The target was a prokineticin domain-containing protein from Gastropoda.

Target sequence: MASRWTLQHSLVISLVLWLGLHKVHTNQDVIEMNCVPTIRHKFDVCPTGYCCVRDEFLATYVYCKKIGAQDDNCTTRDTESSCPCGAGLYCKANIVGTFPSVYGKCEVSPNVTSTPSVVG

Starting minibinder sequence: GTLTRAEARELAERQFEHRRPHARRRARREGLSEEAFEEVMAEVRDELEEQLDLPEDEPVPEEQVLEEVEFVLREHLNRAIAQ

Computed backbone of the complex, before any changes:
């Protein structure tokens, strides 16, 4: 039979564990979910701020990945293995030109920098 | 360095053929039939030819050719394996 003290300690320990687990999950780039990574359905299952991707190396593994923030790595083509950059951003190829790199960094869109509604 | 259009296409062909046996071993391990694998390889080759259909006088970075081959191969193979 639990005493008043053991009940109080159990509730505090459970709350600390719950908060600790939430803290670990709130900043994760990955959320384990059985989602659909196709271009048309990338956003259907994942929570706001995430999109579904297929792992580059384990083709049967899908998960929700955080949508790209400024300076995050990105791809210049729509892929099952990556998310697009967030609103107001675009993927700037690491090497530009007529045959640009597939890989780039999320950068503030040029049109956005010329309007008063954006930082800058 | 940089490559001509012809050199870029030749490099892409060499890299693709270098990677093909590794891709076949992975495909077998993941349960993809030989017929499906050959279809994927044909699709990869077709896309690489399309992506490297560049202006004749445009310099092409060597690193981007290698990157393109790996990217196209991985994306097509992964989609096929997942189906």
């Amino acid at each position: 039979m639990a005493s008043r003290w053991t009940l109080q300690h159990s509730l505090v320990i459970s709350l600390v564990l719950w908060l600790g687990l939430h803290k670990v999950h709130t900043n994760q780039d990955v959320i384990e979910m059985n989602c659909v990574p196709t271009i048309r359905h990338k956003f259907d299952v994942c929570p706001t701020g995430y999109c579904c991707v297929r792992d580059e190396f384990l083709a049967t593994y899908v998960y929700c990945k955080k949508i790209g923030a400024q300076d995050d790595n990105c791809t210049t083509r729509d892929t099952e293995s990556s998310c697009p950059c967030g609103a107001g951003l675009y993927c700037k190829a690491n090497i530009v030109g007529t045959f640009p790199s597939v890989y780039g960094k999320c950068e503030v869109s040029p049109n956005v920098t010329s309007t008063p509604s954006v930082v800058g | 360095g940089t490559l001509t259009r012809a050199e870029a296409r030749e490099l892409a062909e060499r890299q693709f053929e270098h990677r093909r046996p590794h891709a076949r071993r992975r495909a077998r391990r993941e349960g993809l039939s030989e017929e499906a694998f050959e279809e994927v390889m044909a699709e990869v080759r077709d896309e690489l030819e399309e992506q490297l259909d560049l202006p004749e006088d445009e310099p092409v970075p060597e690193e981007q050719v290698l990157e393109e081959v790996e990217f196209v191969l991985r994306e097509h193979l992964n989609r096929a394996i997942a189906q």

The structures and the effect of every edit were inferred from computational predictions, not measured.

## Mutant 1: E58→R

E58→R reversed the charge of a binder loop residue that lay against target T98 and hydrogen-bonded to it. The edit yielded a binder predicted to grip the target less firmly than the starting design, and it was dropped. The arginine still touched T98 but made no hydrogen bond. Its positive charge or extra length may have suited this spot poorly.

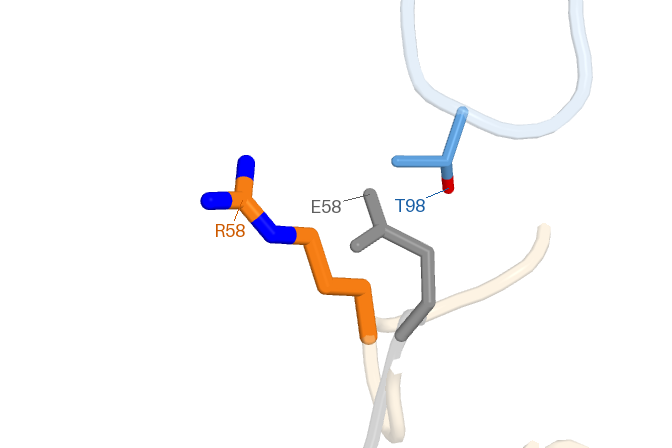
E58→R beside target T98, with the old side chain in gray, the new one in orange and target residues in blue. Here and below, any dashes link polar atoms that lie close in one sampled model; some don't hold up in repeat predictions, and the text doesn't count them.

## Mutant 2: Q51→N + E68→R

Binder Q51, on helix 2, only grazed target R77 and F99, while E68, on helix 3, formed a salt bridge with R77 and rested on F99. Q51→N + E68→R probably left the binder binding far less tightly than the start, according to the prediction. The mutant could not be placed reliably on the target. Repulsion between the new arginine and target R77 was a plausible cause, though shortening Q51 may also have hurt.

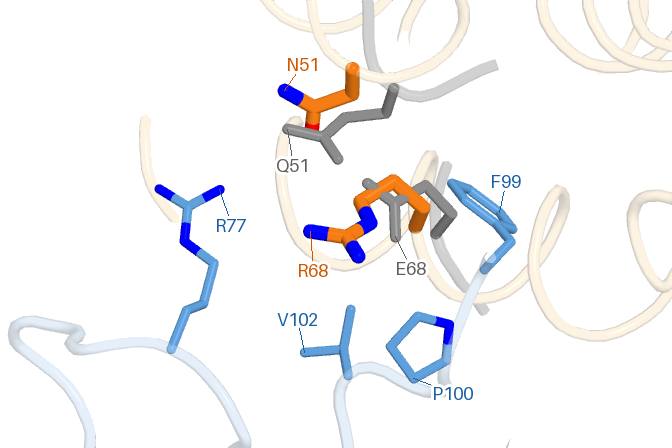
Q51→N + E68→R with target R77, F99, P100 and V102.

## Mutant 3: V60→L + A82→S

Binder V60 sat in a loop against target F99, and A82, at the end of helix 3, touched target R54. Swapping in V60→L + A82→S was expected to make a much weaker binder than the start. No dependable binding geometry emerged. Leucine may have fitted poorly where a β-branched residue had been, or serine may have frayed the helix end, but the effects could not be separated.

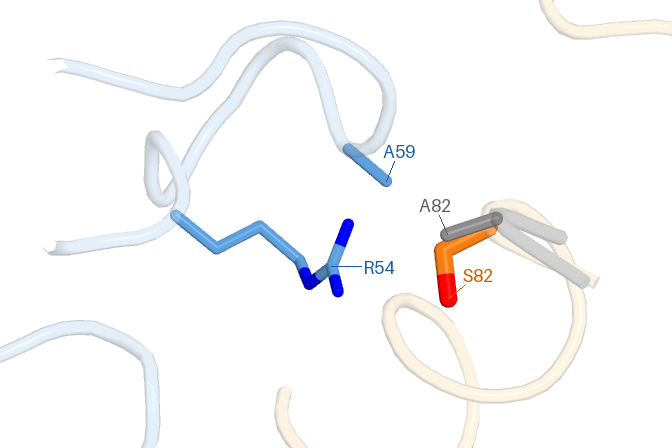
A82→S near target R54 and A59.

## Mutant 4: E67→R + E68→I

On binder helix 3, E67 hydrogen-bonded to target S101 and the V102 backbone and leaned on Y103, while E68 paired with target R77. E67→R + E68→I gave a binder with a far weaker computed grip than the start. Its position on the target was uncertain, so no new contacts could be assigned. The pair made this face of the helix more positive, perhaps unfavorably so near R77.

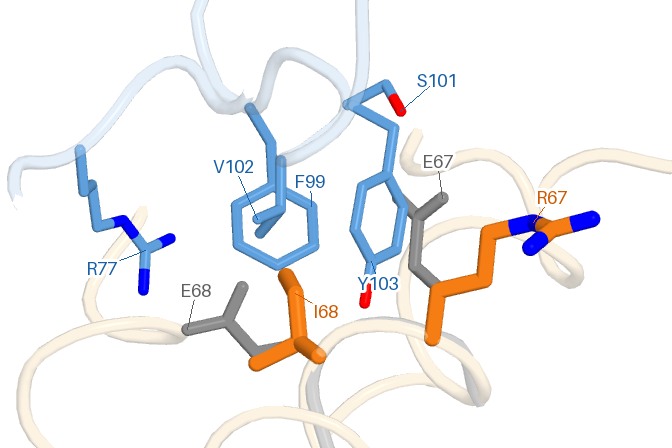
E67→R + E68→I, overlaid on the earlier design's pose, with target R77, F99, S101, V102 and Y103.

## Mutant 5: Q51→N + F71→Y

Binder Q51 brushed target R77 and F99, and F71, on helix 3, lay over target T79 and V102. Q51→N + F71→Y was predicted to leave binding much less tight, so the start remained the best design so far. N51 kept its glancing contacts, Y71 kept both partners and reached target Y103, and binder R74 gained a salt bridge to target E56. These contacts did not explain the loss.

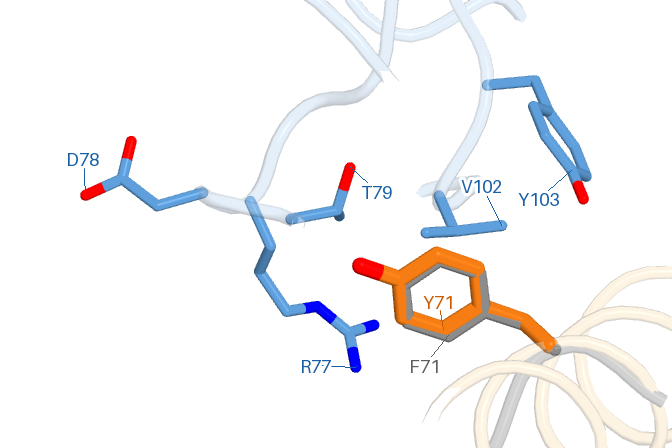
F71→Y among target R77, D78, T79, V102 and Y103.

## Mutant 6: E68→F

E68→F put an aromatic ring in place of the binder glutamate that paired with target R77 and touched F99. The swap made a stronger predicted binder than the start, and it was carried forward.

F68 nestled against target R77, F99 and V102. Binder Q51 gained a hydrogen bond to R77, F71 also reached R77, and R74 formed a salt bridge with target E56, while E67 lost its bond to target S101. The site apparently preferred a large nonpolar surface to a countercharge, which made chemical sense, since a ring can cover hydrophobic neighbors and still lie favorably against an arginine.

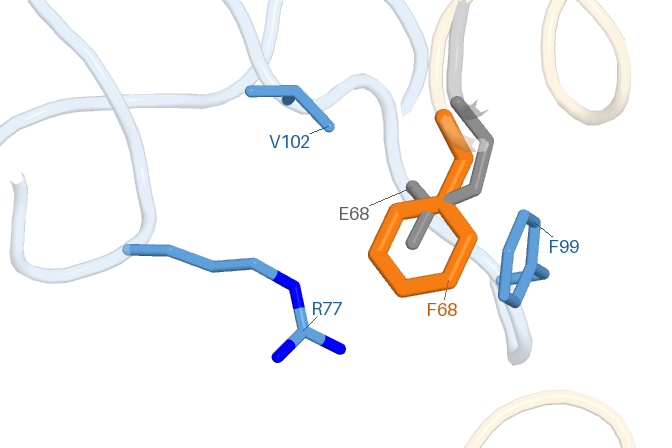
E68→F with target R77, F99 and V102.

## Mutant 7: E58→D

E58→D shortened the binder's acidic loop residue beside target T98. It yielded a binder modelled to hold the target about as firmly as the best design so far, and it was not kept. Aspartate preserved the T98 contact, suggesting that glutamate's full reach was unnecessary. The salt bridge from binder R74 to target E56 disappeared at no evident cost.

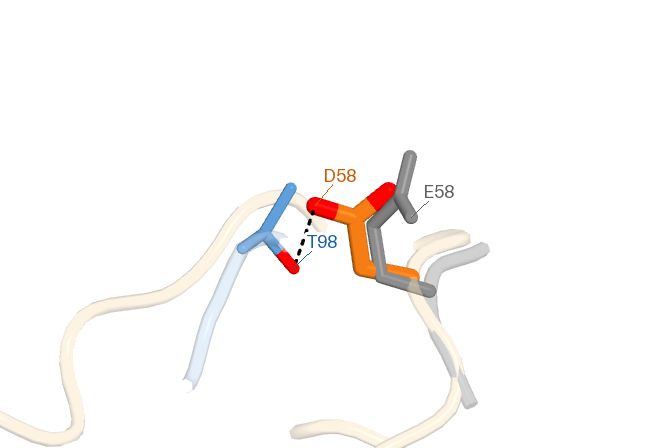
E58→D beside target T98.

## Mutant 8: R26→I + L54→F

Binder R26, on helix 1, skimmed target E56, F57 and A59, and loop residue L54 rested against target F99. R26→I + L54→F left the binder with less tight predicted binding than the best design so far. I26 had no lasting target contact, while F54 stayed on F99. Binder Q64 lost its packing against F99, and R74 let go of E56. The larger ring may have crowded the F99 site, or removing R26 may have unsettled the region around E56.

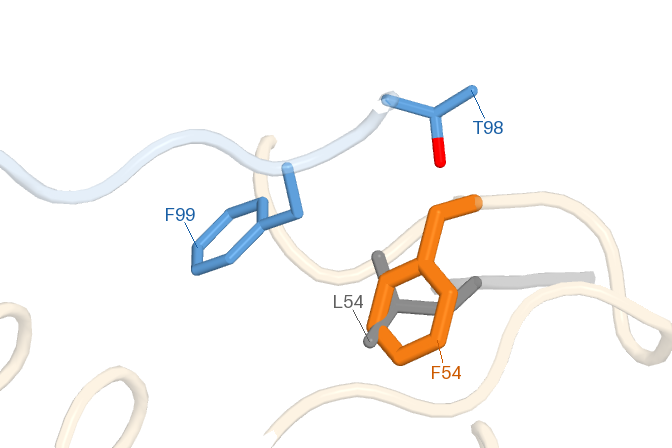
L54→F next to target T98 and F99.

## Mutant 9: E50→R + P61→L

Neither binder E50, on helix 2, nor P61, in the loop before helix 3, touched the target consistently. Swapping in E50→R + P61→L was computed to give a stronger binder than the best design so far, and both edits were kept alongside E68→F.

L61 now met target I95, as did binder E63, while R50 stayed out of the interface. Binder Q51 lost its hydrogen bond to target R77, and Q64 its contact with target S101. Added nonpolar cover for I95 was the likeliest explanation, although an indirect effect of R50 could not be excluded.

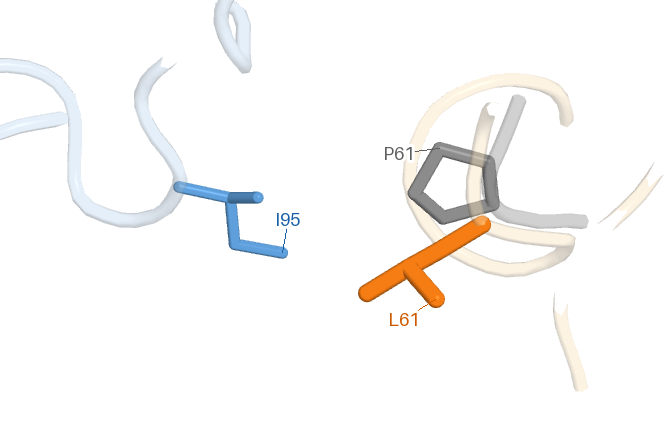
P61→L beside target I95.

## Mutant 10: Q51→D

Q51→D placed a short acid where the binder's glutamine made only slight contact with target F99. The resulting binder was predicted to grip far less firmly than the best design so far. Yet D51 and binder E47 both formed salt bridges with target R77, and binder E67 settled against target V102. The contacts offered no clear reason, though stripping water from a carboxylate near F99 may have cost more than the ion pairs returned.

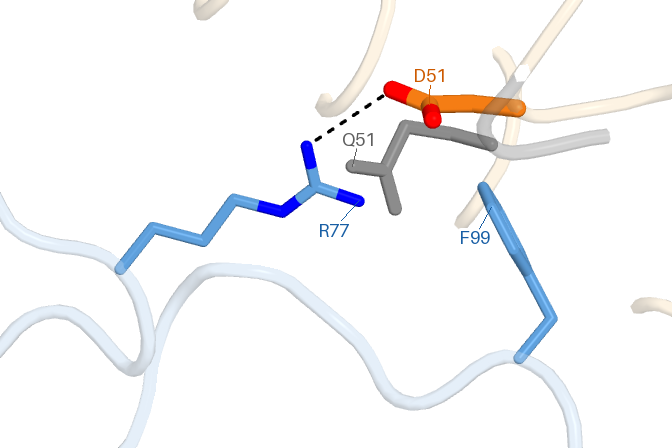
Q51→D with target R77 and F99.

## Mutant 11: L52→F + R74→E

Binder L52, on helix 2, pressed against target F99, while R74, on helix 3, formed a salt bridge with target E56 and a hydrogen bond with Y103. In the prediction, L52→F + R74→E left the binder binding much less tightly than the best design so far. The complex was too uncertain to read. Glutamate may have been repelled by E56, and phenylalanine may have been too bulky beside F99.

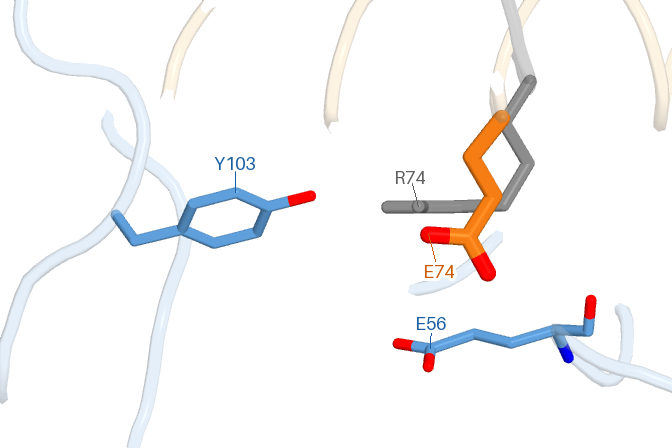
R74→E near target E56 and Y103.

## Mutant 12: L52→Q + E75→D

Binder L52 gave target F99 a nonpolar neighbor, and E75, on helix 3, hydrogen-bonded to target T79 and the E80 backbone, despite lying near E80's negative charge. Introducing L52→Q + E75→D made a far weaker predicted binder than the best design so far. It found no well-defined position on the target. Glutamine may have been too polar for F99, or aspartate too short to preserve those hydrogen bonds.

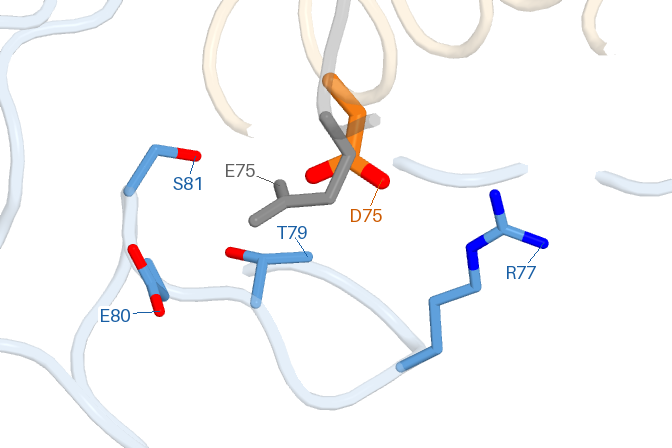
E75→D with target R77, T79, E80 and S81.

## Mutant 13: Q51→L + R74→Y

Binder Q51 lay at the fringe of target F99, and R74 engaged target E56 and Y103. Q51→L + R74→Y yielded a binder expected to hold on much less firmly than the best design so far. The modelled arrangement was again unreliable. Tyrosine could not replace arginine's charge beside E56, but losing the polar amide at binder position 51 might have mattered as much.

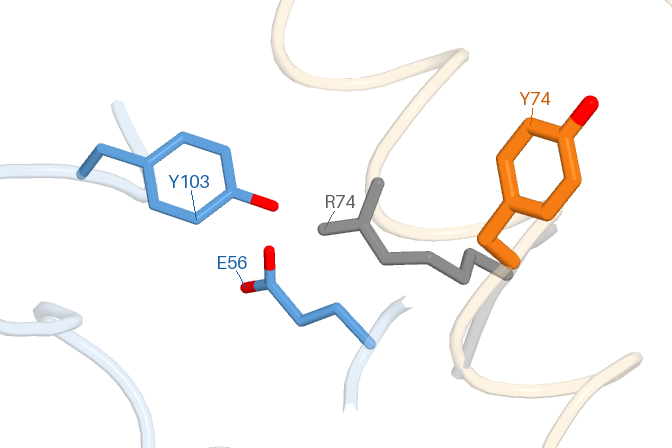
R74→Y near target E56 and Y103.

## Mutant 14: F68→M + F71→Y

Binder F68 and F71 both touched target R77 and V102, with F68 also on F99 and F71 on T79. F68→M + F71→Y probably left binding far less tight than in the best design so far, judging from the computation. M68 kept F99 and V102 but lost R77. Y71 retained its partners and hydrogen-bonded to the target D78 backbone, and binder E67 gained packing against V102. Both mutants carrying Y71 had fared badly, hinting that its hydroxyl was costly to bury, but neither tested it alone.

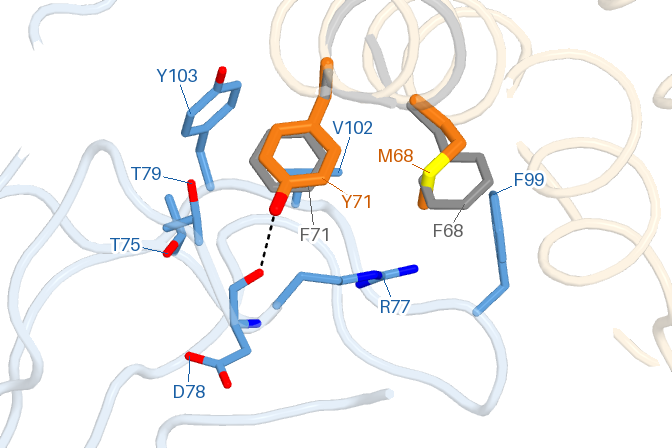
F68→M + F71→Y among target T75, R77, D78, T79, F99, V102 and Y103.

## Mutant 15: V60→I + I81→F

Binder V60 touched target F99, and I81, late in helix 3, touched target A59. Swapping in V60→I + I81→F gave a predicted binder about as good as the best design so far, and neither edit was kept. Both larger residues held the same partners. Unlike the leucine in mutant 3, isoleucine preserved valine's β-branching, which may have suited the loop, although the accompanying edits also differed.

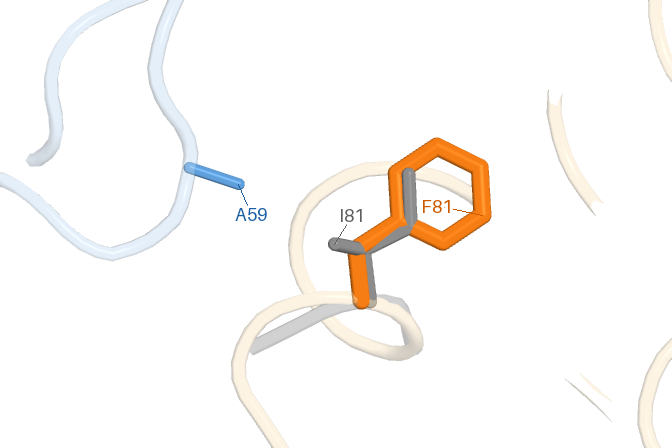
I81→F beside target A59.

## Mutant 16: Q64→M + E67→Y

On binder helix 3, Q64 touched target I95 and hydrogen-bonded to the F99 backbone, while E67 touched target Y103 and bonded to the V102 backbone. Q64→M + E67→Y produced a far weaker modelled grip than that of the best design so far. No trustworthy complex emerged. Methionine could not reproduce the amide's hydrogen bond, and tyrosine may have been too bulky near Y103, so either edit could have been responsible.

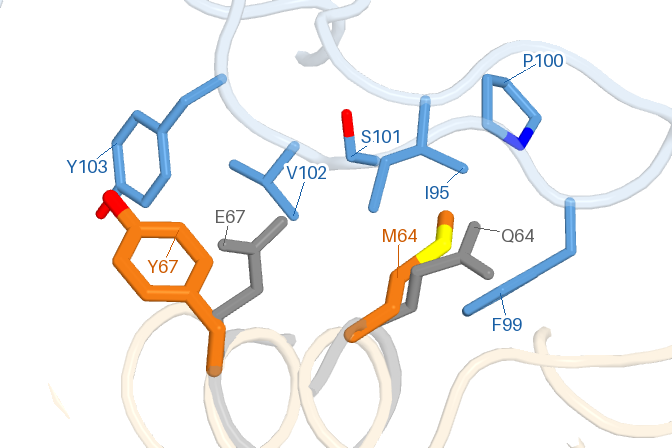
Q64→M + E67→Y, overlaid on the earlier design's pose, with target I95, F99, P100, S101, V102 and Y103.

## Mutant 17: E75→Q

E75→Q neutralized the binder glutamate that hydrogen-bonded to target T79 and the E80 backbone while sitting close to E80's like charge. The edit was predicted to leave the binder binding much less tightly than the best design so far. Q75 still touched T79 but made neither hydrogen bond, and binder R79 lost contact with target E80. The carboxylate's role as an acceptor apparently outweighed any repulsion.

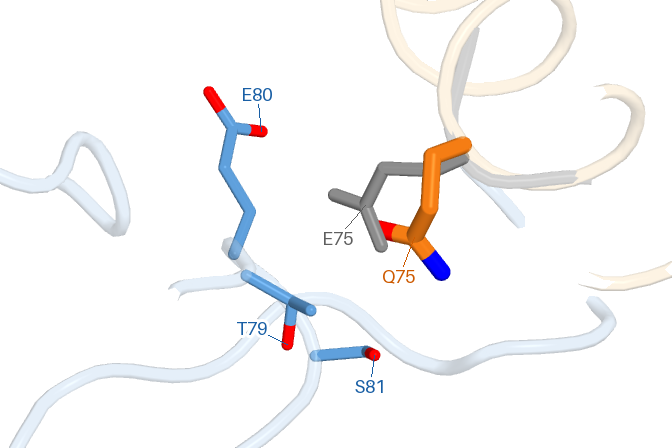
E75→Q with target T79, E80 and S81.

## Mutant 18: E58→A

E58→A trimmed the binder loop residue that touched and hydrogen-bonded to target T98. The swap was expected to leave a binder roughly equal to the best design so far, and it was not adopted. Alanine kept the contact without the hydrogen bond. That bond therefore seemed dispensable, and the penalty in mutant 1 more likely came from arginine's charge or size.

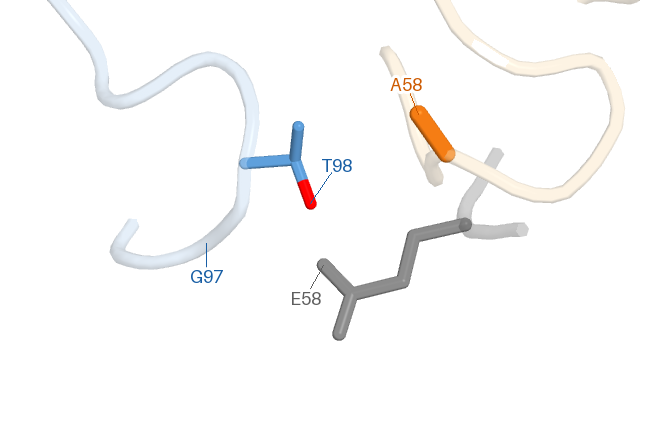
E58→A beside target G97 and T98.

## Mutant 19: V40→A + F71→L

Binder V40, on helix 2, made no persistent target contact, whereas F71 lay against target R77, T79 and V102. V40→A + F71→L yielded a binder predicted to grip more firmly than the best design so far, and both edits were kept.

L71 held T79 and V102 but released R77, as did F68. Binder Q51 regained its hydrogen bond to R77 and Q64 its contact with target S101, while E67 and E75 lost their bonds to the target V102 backbone and T79, respectively. The smaller leucine may have let R77 settle toward Q51, though a contribution from A40 could not be ruled out.

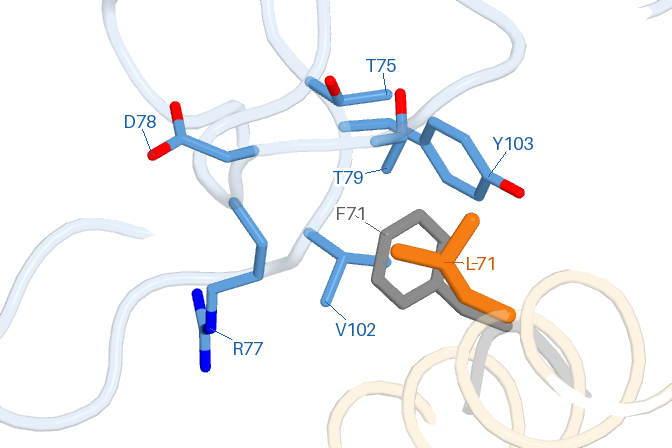
F71→L among target T75, R77, D78, T79, V102 and Y103.

## What the predictions favored

Mutant 19 was the best design overall, carrying V40→A + E50→R + P61→L + E68→F + F71→L. Its interface was modelled with confidence, and its predicted binding was far stronger than the start's.

Final sequence: GTLTRAEARELAERQFEHRRPHARRRARREGLSEEAFEEAMAEVRDELERQLDLPEDEPVLEEQVLEFVELVLREHLNRAIAQ

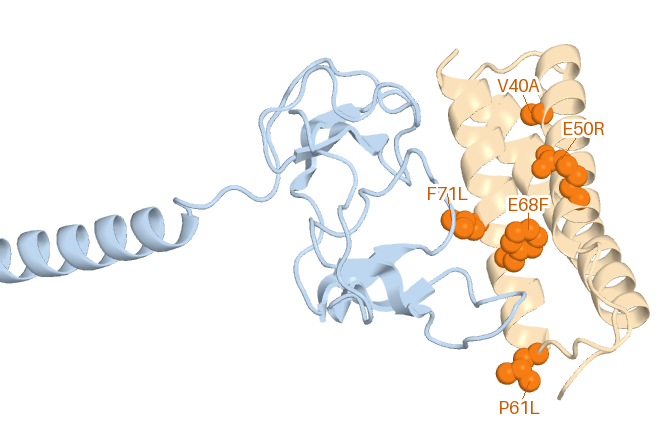
The whole final complex, with the target in pale blue, the binder in pale orange and side chains that differ from the start as orange spheres.

The predictions favored nonpolar cover for target I95, F99 and V102. Binder L52, L54, V60 and F68 surrounded F99, and phenylalanine at 68 was the only gain traced to a single edit. Leucine at binder position 61, against I95, and at 71, against target T79 and V102, each belonged to a favorable pair.

Around that patch, the favored designs kept specific polar residues. Single edits supported glutamate at binder position 75, for the target loop from T79 to S81, and glutamine over aspartate at 51, near target R77. Binder Q64 at the target F99 backbone, E67 at Y103 and R74 at E56 also looked worth preserving, though only on evidence from paired edits. Binder position 58 tolerated aspartate or alanine, and positions 60 and 81 together accepted isoleucine and phenylalanine.

The predictions argued against arginine at binder position 58, aspartate at 51 and glutamine at 75, and more tentatively against arginine at 67 or 68, tyrosine at 71 and replacing L52 or L54. Extra salt bridges and hydrogen bonds were a poor guide by themselves, since several mutants gained them and still lost predicted affinity.